# Mutational analysis of a minibinder against a Knr4/Smi1-like protein

The target was a Knr4/Smi1-like domain-containing protein from Bacillales. Its binding site spanned several strands and loops and the faces of neighboring helices. The 65-residue binder met it with an N-terminal strand and two helices.

Target sequence: MQSNQEVLTEARLQVFERIIGVQLPNHYRDFLLRYNGGYPKPYYFIISEGQGKGMVNIFYGIGGMYDNLDKKIDIFDDILNAGFLPIADDSGGNQICIGLTEKCFGNIYFGIHDEDTEDMDNMYFISENFKVFLENLYDDTEE

Starting binder: MSKLSFLVFFGGSGERQERDQELYDEYKRERKELRRLYRSGEISYAEQMELFIEARERMIERLLQ

The two are predicted to dock like this:
Amino acid sequence: MQSNQEVLTEARLQVFERIIGVQLPNHYRDFLLRYNGGYPKPYYFIISEGQGKGMVNIFYGIGGMYDNLDKKIDIFDDILNAGFLPIADDSGGNQICIGLTEKCFGNIYFGIHDEDTEDMDNMYFISENFKVFLENLYDDTEE
Amino acid sequence: MSKLSFLVFFGGSGERQERDQELYDEYKRERKELRRLYRSGEISYAEQMELFIEARERMIERLLQ
Repeated sequence: MQSNQEVLTEARLQVFERIIGVQLPNHYRDFLLRYNGGYPKPYYFIISEGQGKGMVNIFYGIGGMYDNLDKKIDIFDDILNAGFLPIADDSGGNQICIGLTEKCFGNIYFGIHDEDTEDMDNMYFISENFKVFLENLYDDTEE
Repeated sequence: MSKLSFLVFFGGSGERQERDQELYDEYKRERKELRRLYRSGEISYAEQMELFIEARERMIERLLQ
């Protein structure tokens, strides 16, 4: 089989959760076990009233795919240390994140990442949980 | 939610992996240039998103060939 997508087992997911020190929110766990990342369609979402729409490039998976969570937590260790997991990026390299601390657990945020300073400038709330975030993805090109 | 789908990145060994890596690397260079133009103010956020989507769709189409 010629595929970058690995079938994600519960056991392998738990290895990842042990690495980051927290169990992931249930809707996101279900997504990883079912799809394990990928390029969504549709992919538009609303960032905020002022900033308007953004787009999801790719959701990260667990395994040997090019855009994998193990690599991303290494690159964005400042985001992880702040209590968020980057789960996808947008067109500009900003990170879509899921909250891991008690205060924000399972909430979805848009994080503007300044590569020049390698710091997160701001985390903006966008959805109550991963399921709602996916349900709100839309196609802006259809009449 | 019923219309939501996910395309995955296919890879393998040998020539297929090398081709896929080259396509992905080209995409990364295009993305980096678009980000530079956006951060310099030469293009808007909306303009960089439109151009990025074109590059992303081109990469996905070529990967599926």

All structures and outcomes were computed, not measured. Each trial mutated the binder and was compared with the parent sequence, the best design up to that point.

## 1. F9Y and R56H

Binder F9 lay against target Y66, while R56 contacted target Y39, M55 and N57, hydrogen-bonding to both the backbone and side chain of N57. Together, F9Y and R56H likely disfavored complex formation strongly. No reliable pose emerged. Histidine probably lacked the reach to replace arginine's bonds.

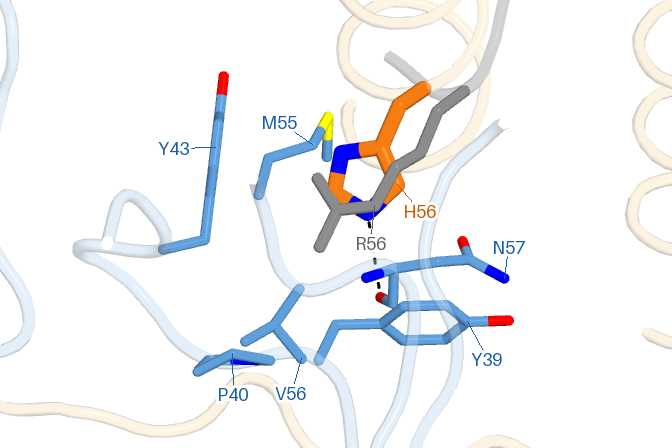
R56H near target Y39, M55 and N57, with the old side chain gray, the new one orange and target residues blue. In every panel, a dashed line is a polar contact in that particular model; the discussion ignores those that don't recur across predictions.

## 2. Y27H and R56Y

Binder Y27 and R56 both hydrogen-bonded to target N57. The Y27H and R56Y mutations severely compromised predicted affinity. The binder could not be placed with confidence, perhaps because both partners of that asparagine had changed at once.

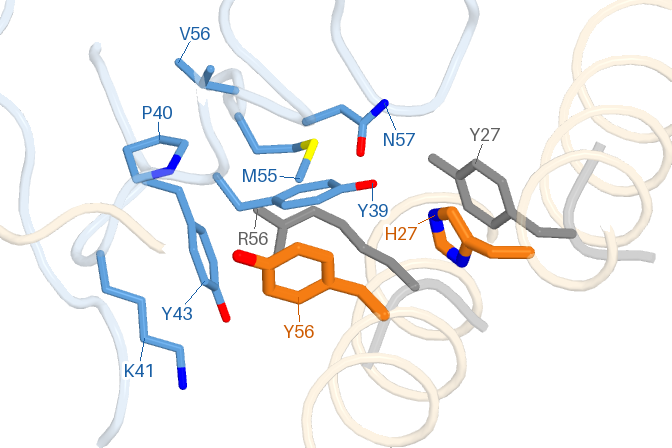
Y27H and R56Y with target Y39, M55 and N57.

## 3. R35K, R39N and R56W

Binder R35 hydrogen-bonded to the backbone of target G92, R39 formed a salt bridge with target D114, and R56 engaged target N57. Predicted binding of the triple variant was greatly impaired. Its pose was uncertain, and the cost of losing each arginine could not be separated.

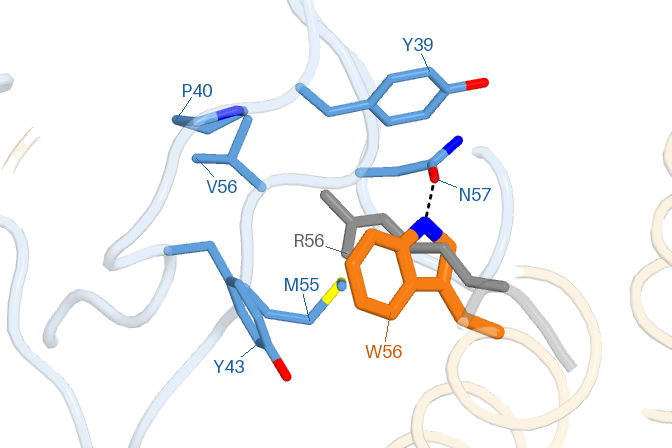
R56W with target Y39, Y43, M55 and N57.

## 4. F52Y and E57M

Binder F52 rested on target M55, N57 and S91, whereas binder E57 only grazed target Y43. Against the parent sequence, F52Y with E57M was predicted to give a poorer binder. No dependable pose was obtained. The added hydroxyl may have fitted badly in the space that phenylalanine occupied.

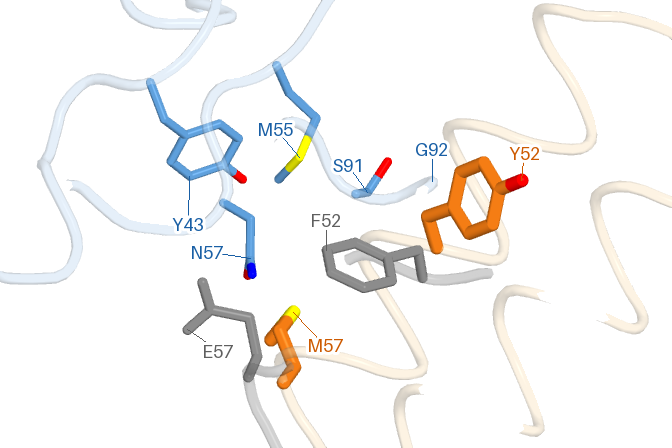
F52Y and E57M with target Y43, M55, N57 and S91.

## 5. R39H and I53W

Binder R39 paired with target D114, and I53 nestled against target Y43, Y44 and M55. The R39H/I53W variant was predicted to bind much less well. Its placement was unresolved. Tryptophan may have been too bulky for this patch, although the salt-bridging arginine had also been removed.

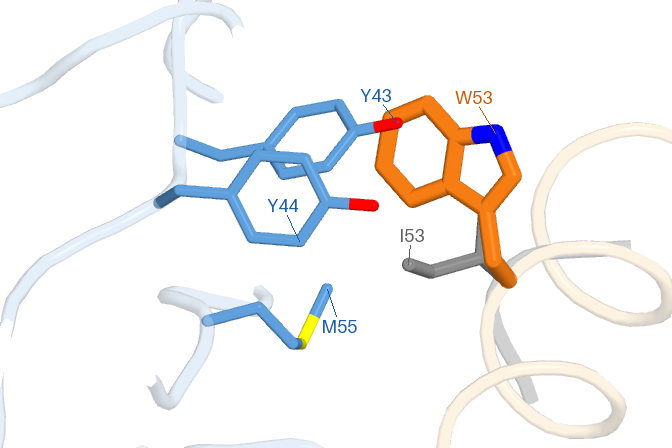
I53W, overlaid on the parent's pose, with target Y43, Y44 and M55.

## 6. M1S, S5L and F9H

Binder M1 touched target E135, S5 paired with the backbone of target K41, and F9 contacted target Y66. With M1S, S5L and F9H, the binder became stronger in the prediction, and all three were carried forward.

S1 had no stable contact, but L5 settled on target P40 and L134. H9 contacted target Q5, G37, G38 and M65 and hydrogen-bonded to the N36 backbone, while binder F10 took over target Y66. The strand appeared to have slid by one residue, with binder F6 and V8 now pairing with the backbones of target K41 and Y39. This register may have suited the new side chains. The salt bridge from binder R39 disappeared, suggesting that it was dispensable.

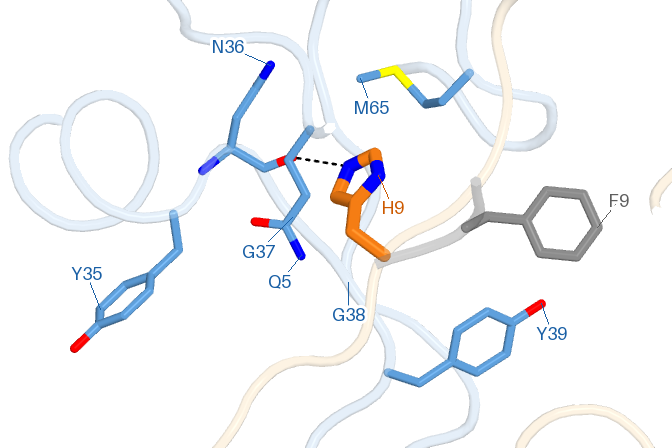
F9H with target Q5, N36, G37, G38 and M65.

## 7. Y45H and Q48V

Binder Y45 lay on target I47 and hydrogen-bonded to D90, while binder Q48 bonded to target S91. Y45H with Q48V likely disfavored complex formation. H45 merely brushed target K53, and V48 made no lasting contact. Both side chains were probably too short to reach this polar edge, and valine's could not form hydrogen bonds.

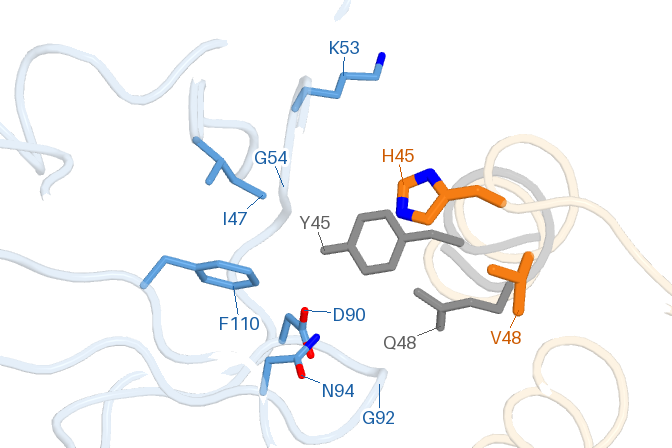
Y45H and Q48V with target I47, K53 and D90.

## 8. L4Q and I60Y

Binder L4 made marginal contact with target K41 and P42, and I60 leaned on target Y39. The L4Q and I60Y mutations sharply compromised predicted affinity. Q4 stayed peripheral, Y60 hardly reached target Y39, and binder F10 and Q21 lost interactions with target Y66. Poor packing at position 60 was a plausible cause, though it was not tested alone.

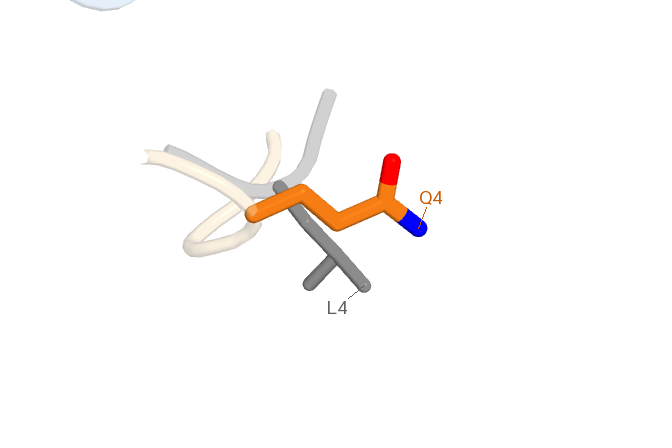
L4Q, with no target residue close enough to be drawn.

## 9. L5Y and I60M

Binder L5 covered target P40 and L134, and I60 contacted target Y39. Predicted binding of the L5Y/I60M variant was impaired. M60 kept its contact, but Y5 paired with the backbone of target K41 and binder L7 with that of target Y39, as in the starting register. Binder F10 also left target Y66. Leucine at position 5 may therefore have helped hold the shifted strand.

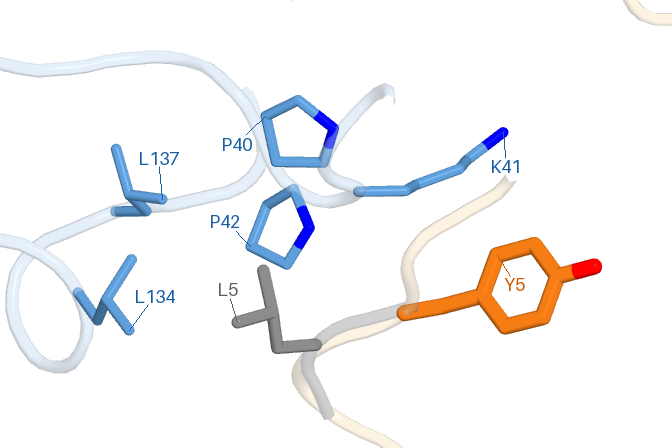
L5Y with target P40, K41 and L134.

## 10. R39E and R56K

Binder R39 now hydrogen-bonded to the backbone of target G92. Binder R56 bonded to the backbones of target P40, V56 and N57, as well as the N57 side chain. R39E with R56K was predicted to leave a far poorer binder than the parent sequence. No trustworthy pose resulted. Lysine kept the charge but probably could not reproduce the guanidinium group's spread of bonds. Glutamate near the target's acidic loops may also have hurt.

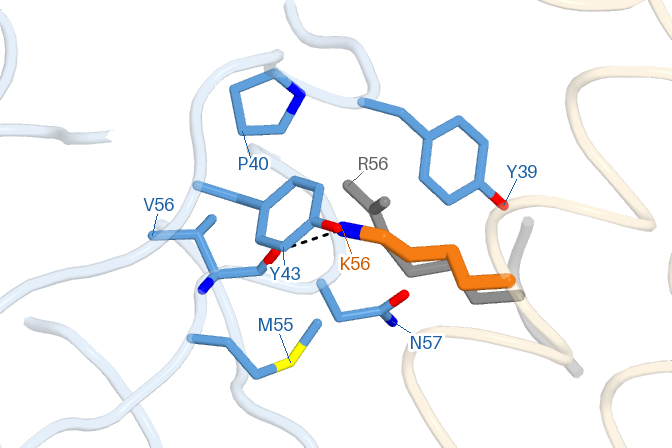
R56K with target P40, V56 and N57.

## 11. V8W and Q17V

Binder V8 paired with the backbone of target Y39, and Q17 lightly touched target Y66. The V8W/Q17V variant was expected to bind less well. W8 contacted target N4 but lost the backbone pairing, and V17 had no consistent partner. Replacing a compact, strand-favoring valine with a large ring may have disturbed the strand.

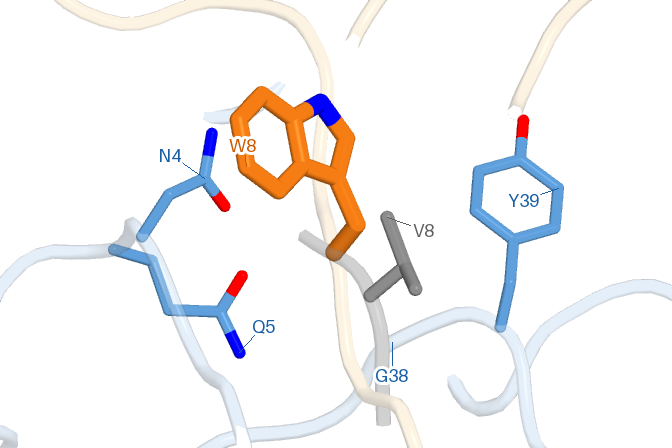
V8W with target N4, Q5 and Y39.

## 12. F6Y and L7F

Binder F6 paired with the backbone of target K41, and L7 sat against target F31, Y35 and P40. With F6Y and L7F, the binder ended up stronger in the model, and both were retained.

Y6 preserved the pairing and added packing against target M1 and K41. F7 kept leucine's contacts and reached target G38, F59 and L134 as well, matching the set that binder F6 had occupied before the strand shifted. Fuller occupation of this hydrophobic pocket probably contributed, although neither mutation was tested separately.

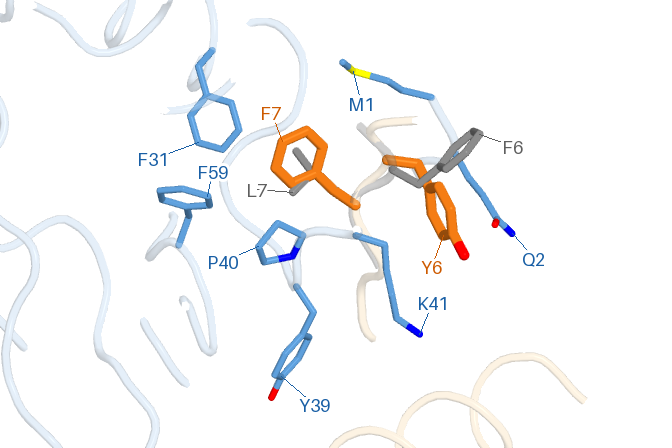
F6Y and L7F with target M1, F31, P40, K41 and F59.

## 13. Q17R and I53A

Binder Q17 had no persistent partner, whereas I53 touched target Y43, Y44 and M55. Q17R with I53A likely disfavored complex formation. R17 found no partner either, and A53 retained only target M55, probably leaving the patch underfilled. Binder R35 also lost its bonds to target D89, D90 and S91, although binder R31 picked up the D89 salt bridge.

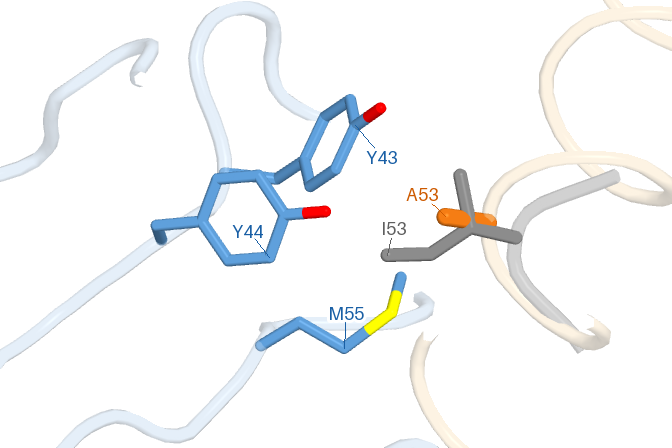
I53A with target Y43, Y44 and M55.

## 14. L4H and F10L

Binder L4 skimmed target K41 and P42, and F10 contacted target Y39 and Y66. The L4H and F10L mutations boosted predicted affinity and entered the parent sequence. H4 remained peripheral, L10 kept only target Y66, and binder Q48 gained a hydrogen bond to the backbone of target G92. These small changes did not clearly explain the gain.

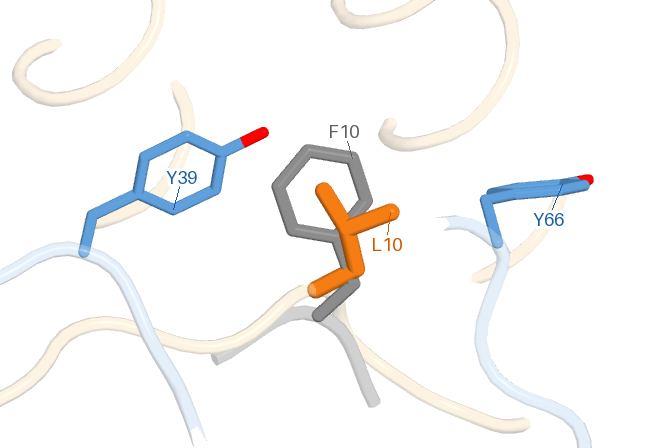
F10L with target Y39 and Y66.

## 15. I53A and E57D

Binder I53 contacted target Y43, Y44 and M55, while binder E57 now formed a salt bridge with target K41 and touched Y43. Predicted binding of the I53A/E57D variant was severely impaired. D57 kept the bridge and added a hydrogen bond to target Y43, but A53 touched only Y43. Binder R35 again gave up target D89 to binder R31. Both alanine variants thus pointed to a need for more nonpolar bulk at position 53.

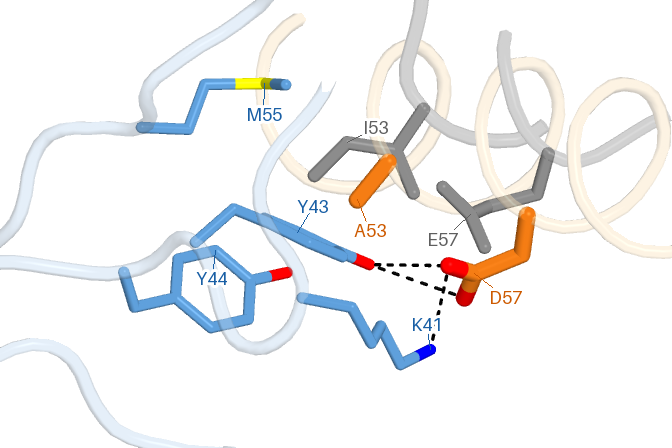
I53A and E57D with target K41, Y43, Y44 and M55.

## 16. Q21V and R56M

Binder Q21 hydrogen-bonded to target Y66, and R56 bonded to target P40, V56 and N57. Against the parent sequence, Q21V with R56M was predicted to give a much poorer binder. V21 scarcely reached target Y66. M56 still lay against target Y43, M55 and N57 but formed none of arginine's hydrogen bonds, suggesting that packing alone was insufficient.

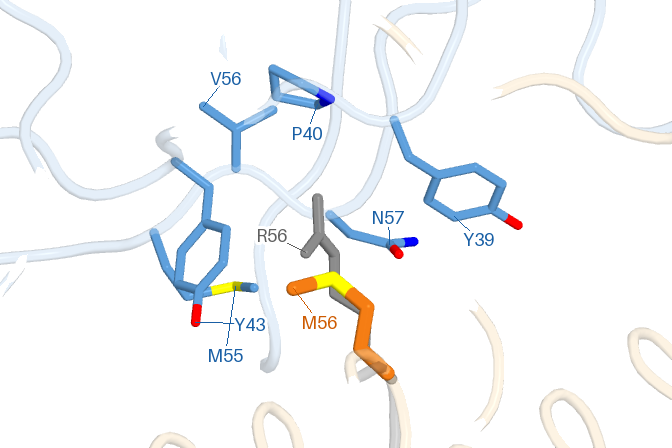
R56M with target P40, Y43, M55, V56 and N57.

## Final design and target preferences

The best design came from trial 14 and carried M1S, L4H, S5L, F6Y, L7F, F9H and F10L. It had a confidently modelled interface and was predicted to bind far better than the starting design.

Final binder: SSKHLYFVHLGGSGERQERDQELYDEYKRERKELRRLYRSGEISYAEQMELFIEARERMIERLLQ

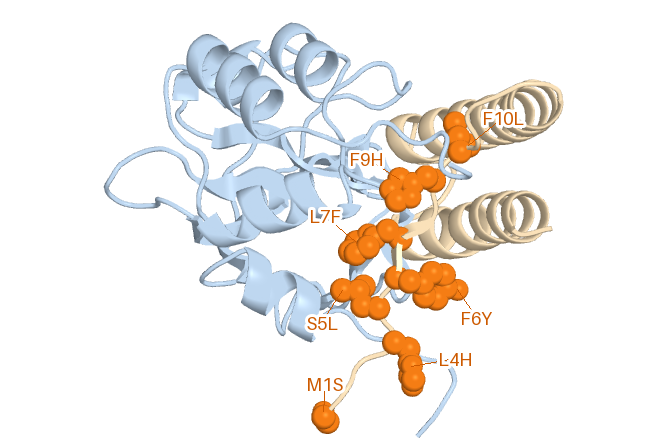
The final complex, with the target pale blue, the binder pale orange and side chains differing from the start as orange spheres.

The predictions favored a binder strand paired through Y6 and V8 with the backbones of target K41 and Y39. Alongside this pairing, they favored leucine at position 5 against target L134, phenylalanine at 7 in the pocket lined by target F31, Y35 and F59, and histidine at 9 bonding to the target backbone.

On the helices, they favored arginine at binder position 56, where it could bond to target P40, V56 and N57. Every replacement, including lysine, fared far worse, though each came with other mutations. Nonpolar packing came from phenylalanine at 52 and medium-sized isoleucines at 53 and 60. Long hydrogen-bonding side chains suited the polar margins, with binder Q21, Y27, R35, Y45 and Q48 reaching target Y66, N57, D89, D90 and S91, respectively.

The predictions argued against shortening these polar side chains, placing large rings at binder positions 8, 53 or 60, or reducing position 53 to alanine.